Scientist: How does a binder grip a surface where greasy leucines and valines lie among acidic side chains that prefer water? That is the problem on this DprA winged helix domain-containing protein from Hydrogenophaga. The binder is a nanobody, and numbering runs sequentially along each chain, without an antibody scheme.

The target is: MLYTKTPQAWSTLPHPDVLGREAHTVILMANGRRSLRELSLLIGSDVTDLAFELCESGYLQPAAPAAQEQLLNE

The starting nanobody is: QVQLVESGGGLVQAGGSLRLSCAASGSISSIGIVGWYRQAPGKQREVVATSNRLGDTNYADSVKGRFTISRDNDKNTVDLQMNNLKPEDTADYYCRAWEPGDGFRGTYYWGQGTQVTVSS

Computed backbone of the complex, before any changes:
Amino acid sequence: MLYTKTPQAWSTLPHPDVLGREAHTVILMANGRRSLRELSLLIGSDVTDLAFELCESGYLQPAAPAAQEQLLNE
Amino acid sequence: QVQLVESGGGLVQAGGSLRLSCAASGSISSIGIVGWYRQAPGKQREVVATSNRLGDTNYADSVKGRFTISRDNDKNTVDLQMNNLKPEDTADYYCRAWEPGDGFRGTYYWGQGTQVTVSS
Repeated sequence: MLYTKTPQAWSTLPHPDVLGREAHTVILMANGRRSLRELSLLIGSDVTDLAFELCESGYLQPAAPAAQEQLLNE
Repeated sequence: QVQLVESGGGLVQAGGSLRLSCAASGSISSIGIVGWYRQAPGKQREVVATSNRLGDTNYADSVKGRFTISRDNDKNTVDLQMNNLKPEDTADYYCRAWEPGDGFRGTYYWGQGTQVTVSS
């Protein structure tokens, strides 16, 4: 599953103190092209649980199927 | 650390209104995200509404236009005004807060919950 930002997440990006460093970094790197495994590798820790929390809180969402197919073909 | 206590639940007839409050033991200004979640019997917990300290809000489609989340810095509470209640709004309602903290990691806190029952 690939994740992208919600509109609420976009409003928080200029303000890293709102969510704290770890959450802000996960949101920043969730661009619709990265799996949870890739995010964890890039961040240097397992962020699977945090990503699910951010989905529940309305900051992350699954990338649209068409966007995922487009990225895979490129 | 933050402790969260919900209040304002109860029994109400369909079409009625309730206001839930979530009182924080610490300063609400330290909370980055606050939200109301609900769980009906036999169902998965779901997000109802969230707010961040920048004033952004997010609502589940099923409550949009009927529920309003607000932060009250003077009372140190996060409130959920619920209008035009329906029987399907019957659930345990939970307050949840994300506190970013001083370091790299933040922390989520849950309240104990308050019961809302909407009779037809």

Colleague: These structures and binding outcomes are all predictions, with no measurements behind them. Each candidate is built on the best design so far, the reference, and compared with it.

Scientist: The binder's Phe104, in CDR3, lies against the target's Arg21 and Glu22, with a backbone hydrogen bond to Glu22. Is tyrosine in its place worthwhile?

Colleague: Not for binding; no change is expected. Tyrosine keeps those contacts, although the binder's Arg105 stops leaning on Glu22. The added hydroxyl apparently finds nothing useful to do, so phenylalanine stays.

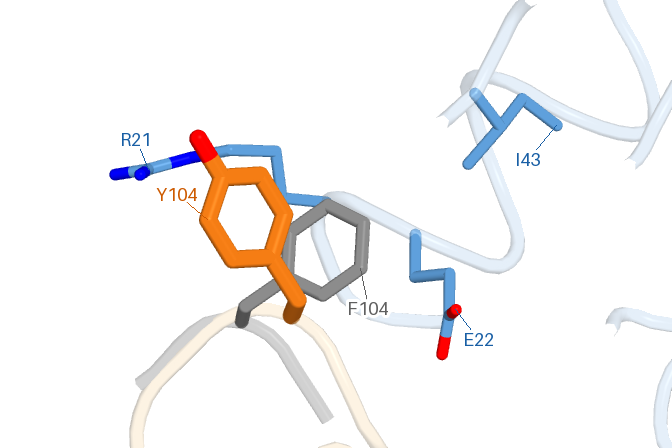
Tyrosine in place of Phe104 near Arg21, Glu22 and Ile43, with the old side chain gray, the new one orange and target residues blue. Here and below, any dashes link polar atoms that lie close in one sampled model; the description keeps to bonds found in a majority of the models.

Scientist: Would tyrosine in place of Asp56 and phenylalanine in place of Trp98 give a better binder? Asp56, in CDR2, hydrogen-bonds to the target's Ser11. Trp98, in CDR3, touches the target's Leu19, Ala23 and Leu50 and bonds to the Leu19 backbone.

Colleague: No, an equivalent one is predicted, and neither edit is kept. The new rings cannot be placed reliably, so contacts don't explain the tie.

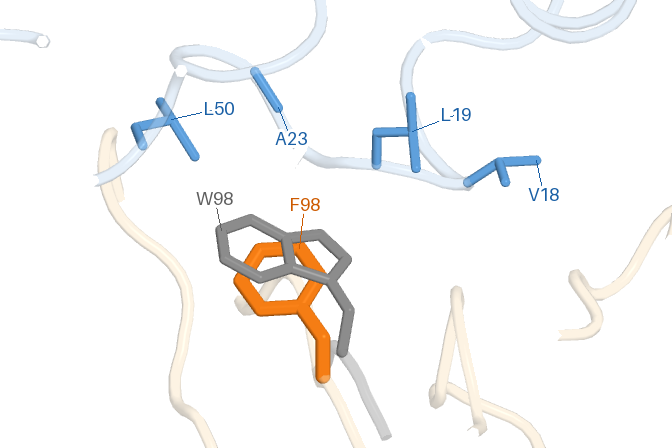
Phenylalanine in place of Trp98, with the target's Val18, Leu19, Ala23 and Leu50.

Scientist: Assess whether tyrosine in place of Gly103 damages binding. This CDR3 glycine only grazes the target's Arg21.

Colleague: It doesn't; predicted binding is stable. Tyrosine also just brushes Arg21, while the binder's Arg96 gains a hydrogen bond to the target's Ser57. The ring probably buries too little to matter, and the reference stands.

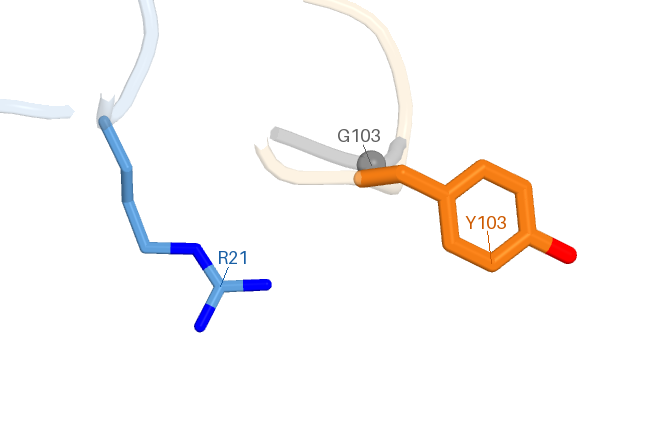
Tyrosine in place of Gly103, beside the target's Arg21.

Scientist: Is binding poorer with arginine in place of Gly32, isoleucine in place of Thr57 and lysine in place of Arg96? Gly32, in CDR1, skims the target's Val18, and Thr57 skims its Gln8. Arg96 forms salt bridges with its Glu53 and Glu56.

Colleague: Yes, binding is predicted to be poorer, so these edits are dropped. Their positions are uncertain. Lysine may bridge neighboring carboxylates less well than arginine's broad guanidinium group, but any of the edits could be responsible.

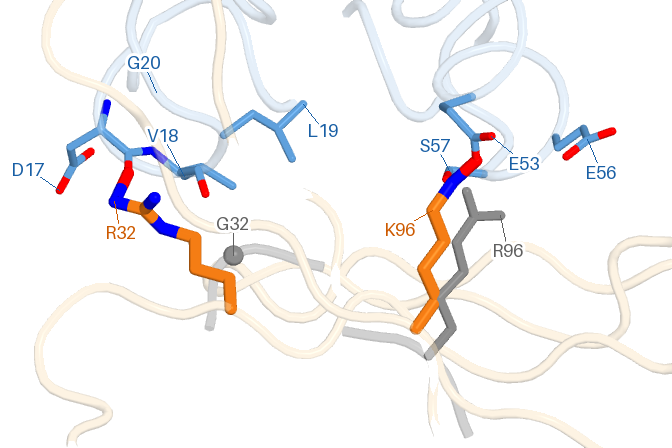
Lysine in place of Arg96 and arginine in place of Gly32, with target residues including Val18, Glu53 and Glu56.

Scientist: What's the likely effect of phenylalanine in place of Asp56, with tyrosines in place of Asn58 and Gly103? Asp56 bonds to the target's Ser11, Asn58 lightly touches its Gln8 and Gly58, and Gly103 grazes its Arg21.

Colleague: Likely no real change, and none is retained. Phe56 rests on the target's Ser11 and His15, Tyr58 meets its Gly58 and makes a backbone hydrogen bond to Gln8, and Tyr103 makes one to Glu22. The binder's Trp98 and Phe104 lose their original backbone bonds, so gains and losses may cancel.

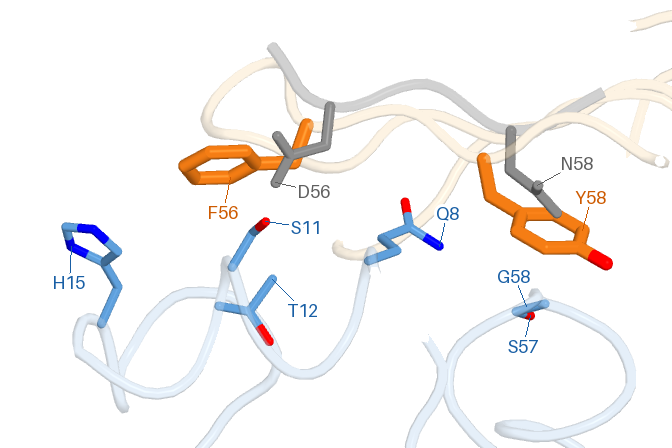
Phenylalanine in place of Asp56 and tyrosine in place of Asn58, with target residues including Gln8, Ser11, His15 and Gly58.

Scientist: I'm thinking about aspartate in place of Asn52, a CDR2 residue loosely touching the target's Gln8, Thr12, Val18 and Tyr59. Worth it?

Colleague: Probably, yes. A gain is predicted, and this becomes the reference. Asp52 hydrogen-bonds to Gln8 and Tyr59, and the binder's Asn58 now bonds to the target's Glu56 backbone. A carboxylate is a strong acceptor and may help seat the loop.

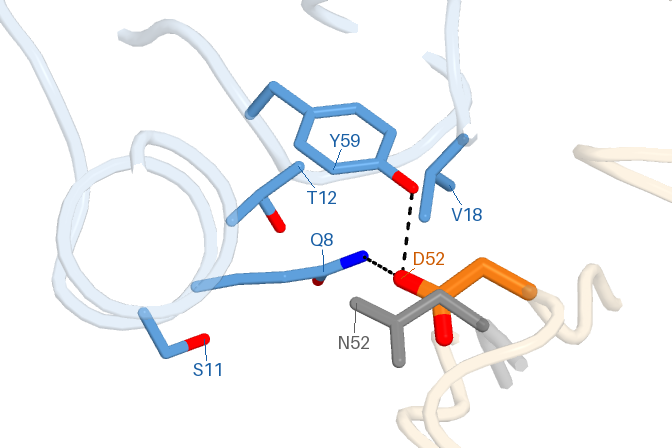
Aspartate in place of Asn52, with target residues including Gln8, Val18 and Tyr59.

Scientist: Would leucine in place of Ile33 and isoleucine in place of Arg96 improve on that? Ile33, in CDR1, sits against the target's Leu19 and Tyr59, and Arg96 pairs with its Glu53.

Colleague: No, a much worse binder is predicted, and both are discarded. Neither has a dependable modelled position. Isoleucine cannot form a salt bridge, which is a plausible cost, though leucine's different branching could also contribute.

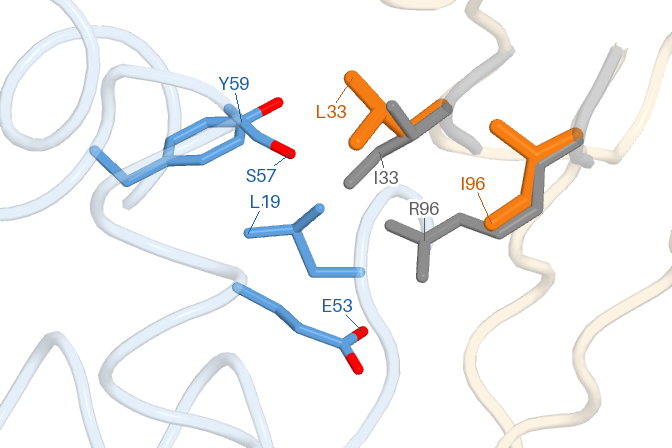
Leucine in place of Ile33 and isoleucine in place of Arg96, laid onto the earlier design's pose beside Leu19, Glu53, Ser57 and Tyr59.

Scientist: Do alanine in place of Ile33 and lysine in place of Arg53 harm binding? Ile33 touches the target's Leu19 and Tyr59, while Arg53, in CDR2, has a salt bridge to its Asp17 and a bond to that residue's backbone.

Colleague: They do; predicted binding suffers badly, so the reference holds. The new arrangement is unclear. Alanine offers less nonpolar surface and lysine fewer ways to hydrogen-bond, but their effects can't be separated.

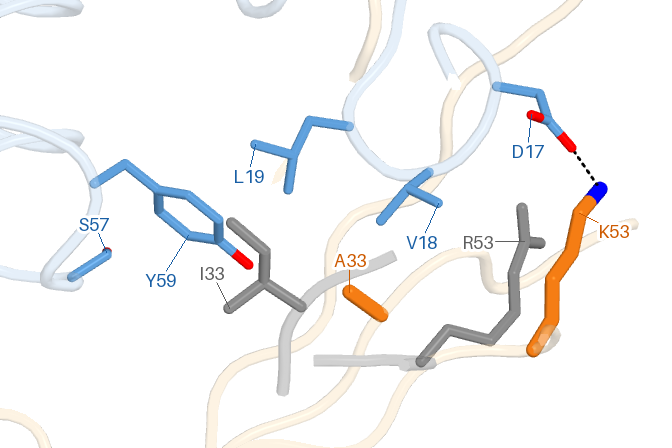
Alanine in place of Ile33 and lysine in place of Arg53, with target residues including Asp17, Leu19 and Tyr59.

Scientist: Is binding weaker with proline in place of Gly32, isoleucine in place of Leu54 and leucine in place of Asp56? On the target, Gly32 brushes Val18, Leu54 touches Thr12, His15 and Val18, and Asp56 meets Gln8 and bonds to Ser11.

Colleague: No, stronger binding is predicted, and all three carry forward. Pro32 reaches the target's Leu19, Ile54 keeps His15 and Val18, and Leu56 lies against Gln8 and Ser11. The binder's framework Tyr37 also bonds to the target's Glu56. Added nonpolar contact and a stiffer CDR1 may help, though no edit can be credited alone.

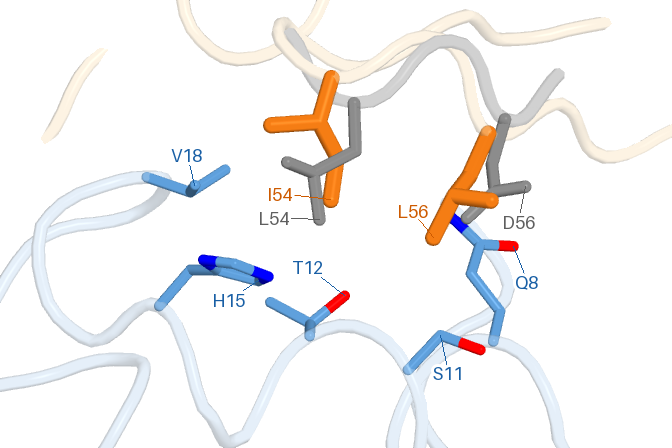
Isoleucine in place of Leu54 and leucine in place of Asp56, with target residues including Gln8, Ser11, His15 and Val18.

Scientist: What should I expect from proline in place of Asp52 and glycine in place of Phe104? Asp52 bonds to the target's Tyr59, and Phe104 now nestles among its Glu22, Val26, Ile43, Ser45, Val47 and Leu50.

Colleague: Likely a large loss in binding, so neither stays. The resulting geometry is unresolved, but proline has no carboxylate to accept the bond, and glycine has no ring to fill that largely hydrophobic patch. Either could be costly.

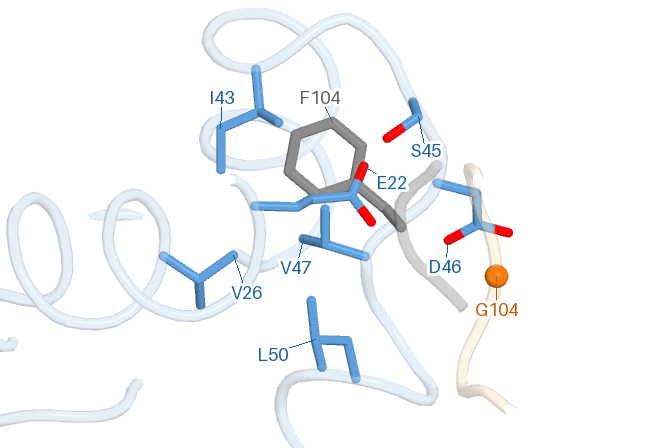
Glycine in place of Phe104, with target residues including Val26, Ile43, Val47 and Leu50.

Scientist: Is phenylalanine in place of Trp98 worth trying alone? Here the tryptophan contacts the target's Leu50 and Glu53.

Colleague: Probably not; binding is predicted to fall steeply, and tryptophan stays. Phenylalanine touches the same residues, so the contacts don't explain it. The larger indole may fit this reference better. The earlier tie involved a different background and a second edit, so the penalty may depend on context.

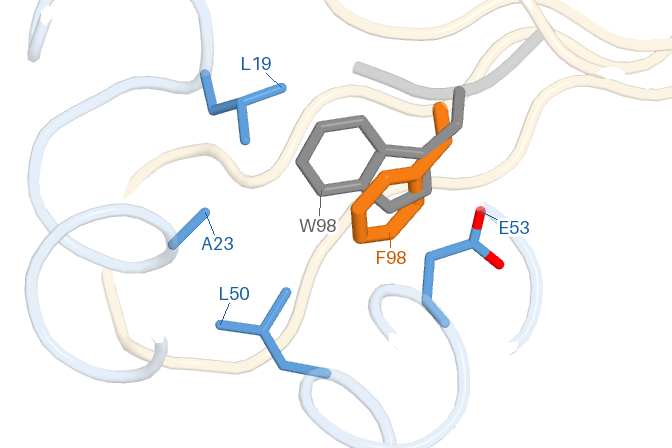
Phenylalanine in place of Trp98, with the target's Leu19, Ala23, Leu50 and Glu53.

Scientist: Would glutamate in place of Asp52 and phenylalanine in place of Thr57 make a better binder? Asp52 bonds to the target's Tyr59, and Thr57 hardly reaches its Gln8.

Colleague: No, a far worse one is expected, and both are set aside. Neither side chain can be located with confidence. Glutamate keeps the charge but may overshoot its partner, or the bulky ring may disturb the loop.

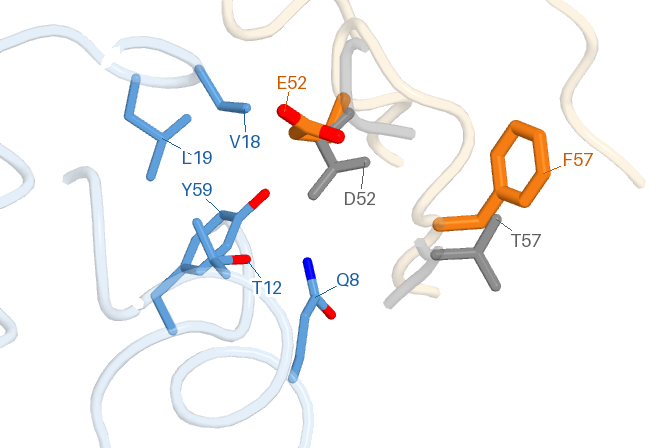
Glutamate in place of Asp52 and phenylalanine in place of Thr57, with target residues including Gln8 and Tyr59.

Scientist: Assess whether valine in place of Ile33 and phenylalanine in place of Gly106 damage binding. Ile33 now touches the target's Leu19 and Ser57, while Gly106, in CDR3, has no consistent partner.

Colleague: They don't; predicted binding improves greatly, making this the reference. Val33 touches the target only lightly, and Phe106 covers its Asp49, Leu50 and Glu53. The binder's Trp98 gains the target's Leu19 and Leu54 and a hydrogen bond to Glu53. The new ring may bury more helix surface while valine lets tryptophan settle, but neither edit is isolated.

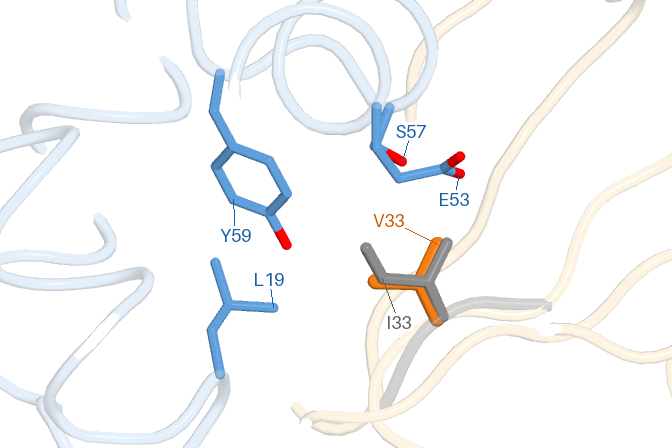
Valine in place of Ile33, with the target's Leu19, Glu53, Ser57 and Tyr59.

Scientist: Is it true that restoring asparagine in place of Asp52 weakens binding? The aspartate touches the target's Val18 and Tyr59 and bonds to the latter.

Colleague: Yes, the predicted loss is large, so aspartate remains. Asparagine still bonds to Tyr59, but the binder's Tyr37 and Asn58 lose their hydrogen bonds to the target's Glu56. Aspartate's advantage therefore seems to involve the seating of the wider interface.

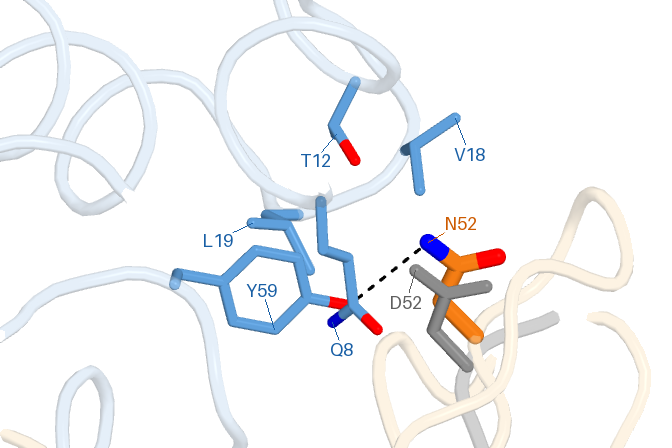
Asparagine in place of Asp52, with target residues including Val18 and Tyr59.

Scientist: What's the likely effect of glycine in place of Asp52 and glutamine in place of Leu56? Asp52 holds the target's Val18 and Tyr59, and Leu56 rests on its Gln8 and Ser11.

Colleague: Likely a heavy loss, and neither is adopted. Gly52 scarcely meets Tyr59, Gln56 contacts Gln8 and Thr12, and the binder's Trp98 loses its bond to the target's Glu53. Removing the carboxylate is a reasonable suspect, though glutamine may share the blame.

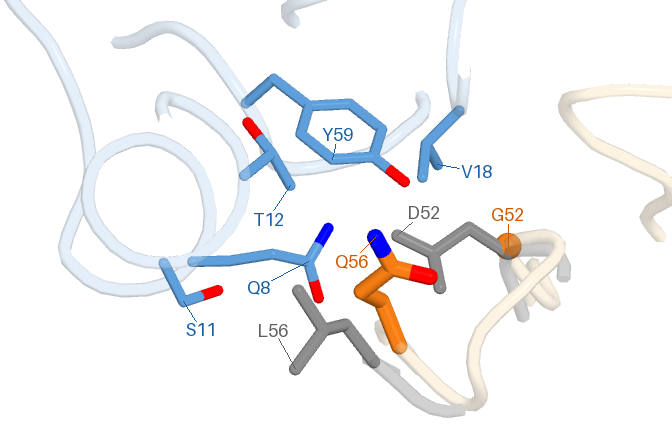
Glutamine in place of Leu56 and glycine in place of Asp52, with target residues including Gln8, Ser11, Thr12 and Tyr59.

Scientist: Is glutamine in place of Trp98 worthwhile? The indole now spans the target's Leu19, Leu50, Glu53 and Leu54, with hydrogen bonds to Glu53 and Ser57.

Colleague: Probably not; binding is predicted to drop sharply, so the edit is dropped. Glutamine makes only glancing contact with Glu53 and Ser57. It can donate hydrogen bonds, but presumably lacks the broad nonpolar face needed to cover those leucines.

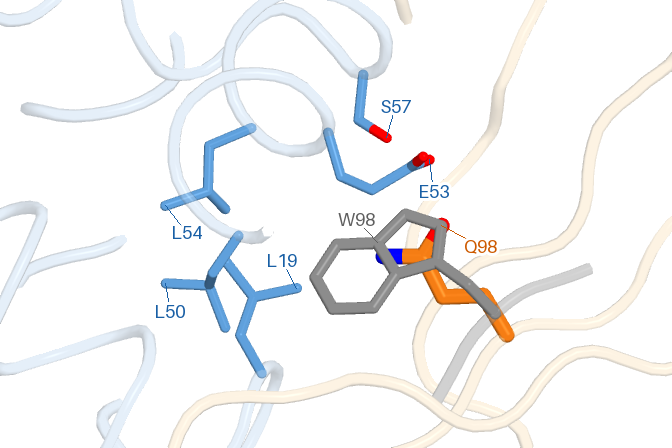
Glutamine in place of Trp98, with the target's Leu19, Leu50, Glu53, Leu54 and Ser57.

Scientist: Would leucine in place of Gly103, which now just brushes the target's Glu22, give a better binder?

Colleague: No, the prediction is an equivalent one, and glycine stays. Leu103 and the binder's Phe104 make backbone hydrogen bonds to Glu22. As with tyrosine, the side chain itself seems to add little here.

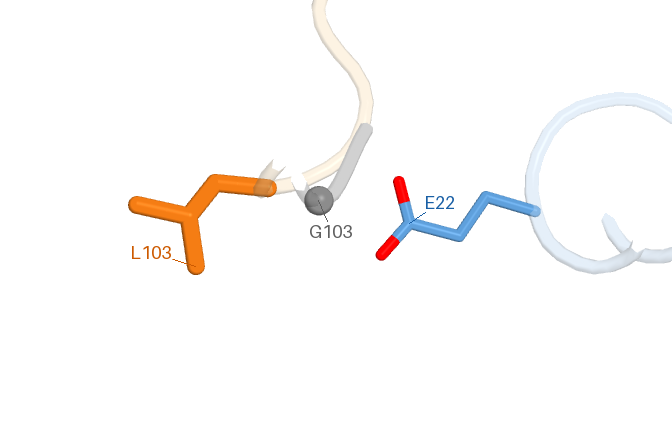
Leucine in place of Gly103, beside the target's Glu22.

Scientist: Does valine in place of Pro100 hurt? This CDR3 proline sits at the edge of the target's Leu19 and Gly20.

Colleague: It does; predicted binding suffers greatly, so proline is kept. Valine reaches the target's Glu22, Ala23 and Leu50, but Trp98 loses its hold on Leu19 and its bond to Glu53. The binder's Asp102 also comes near the like-charged Glu22. Proline probably matters by shaping the loop.

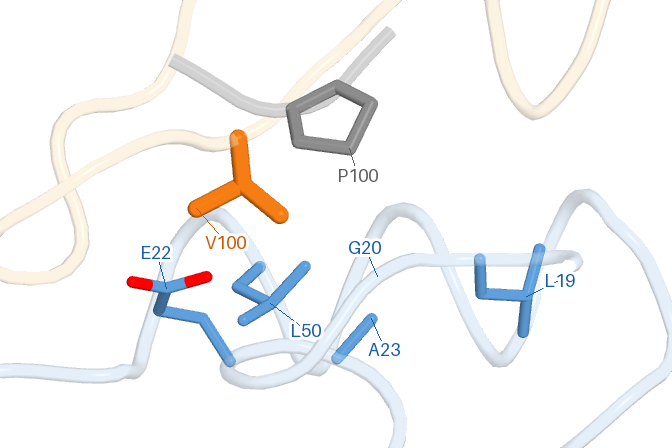
Valine in place of Pro100, with the target's Leu19, Gly20, Glu22, Ala23 and Leu50.

Scientist: Is binding poorer with tyrosine in place of Arg96 and arginine in place of Phe106? Arg96 pairs with the target's Glu53, and Phe106 covers its Asp49, Leu50 and Glu53.

Colleague: Yes, it is predicted to be much poorer, and the reference is unchanged. Tyr96 only skims Glu53 and Ser57, while Arg106 touches Leu50 without pairing with either acid. Losing the salt bridge, the aromatic cover or both could account for it.

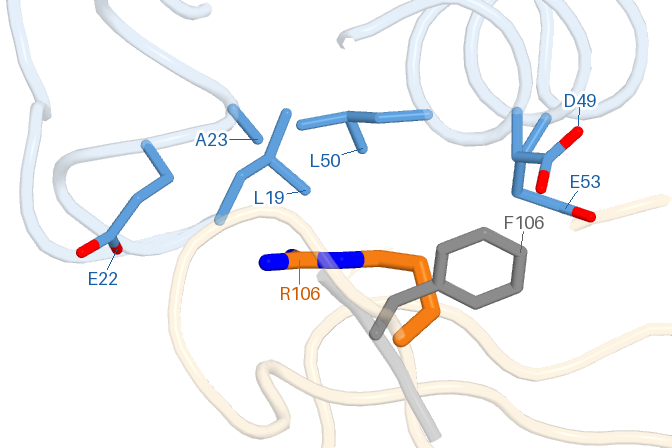
Arginine in place of Phe106, with target residues including Asp49, Leu50 and Glu53.

Scientist: Which design is best overall?

Colleague: The one carrying Pro32, Val33, Asp52, Ile54, Leu56 and Phe106. It is predicted to bind far better than the start, with moderate confidence in the modelled interface.

Its sequence is: QVQLVESGGGLVQAGGSLRLSCAASGSISSIPVVGWYRQAPGKQREVVATSDRIGLTNYADSVKGRFTISRDNDKNTVDLQMNNLKPEDTADYYCRAWEPGDGFRFTYYWGQGTQVTVSS

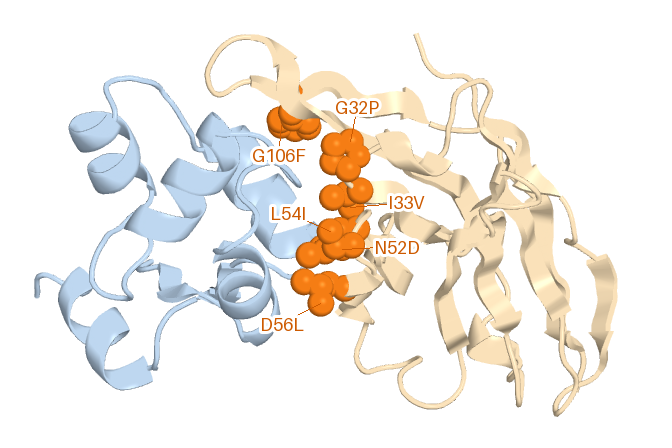
The final complex, with the target pale blue, the binder pale orange and side chains that differ from the start as orange spheres.

Scientist: So what does this target want from a binder?

Colleague: The predictions favor aromatic CDR3 side chains over its hydrophobic surface: Trp98 across the target's Leu19, Leu50 and Leu54, Phe104 by Val26, Ile43 and Val47, and Phe106 over Leu50 and the nearby acids. Pro100 appears to support that arrangement.

In CDR2, they favor a short carboxylate at position 52, facing the target's Tyr59, with nonpolar Ile54 and Leu56 beside His15 and Ser11. The binder's Arg53 and Arg96 engage the target's Asp17 and Glu53, while its Tyr37, Thr50 and Asn58 hydrogen-bond along the target's Glu56 and Ser57. Support for the arginines, Phe104, Phe106, Ile54 and Leu56 rests on combined edits and is less certain.

The predictions argue against replacing Asp52 or Pro100, shrinking Trp98 in this design, or assuming that a similar side chain is a safe substitute. Extra bulk at position 103 brings no expected gain, and new contacts seem to pay only when the central ones survive.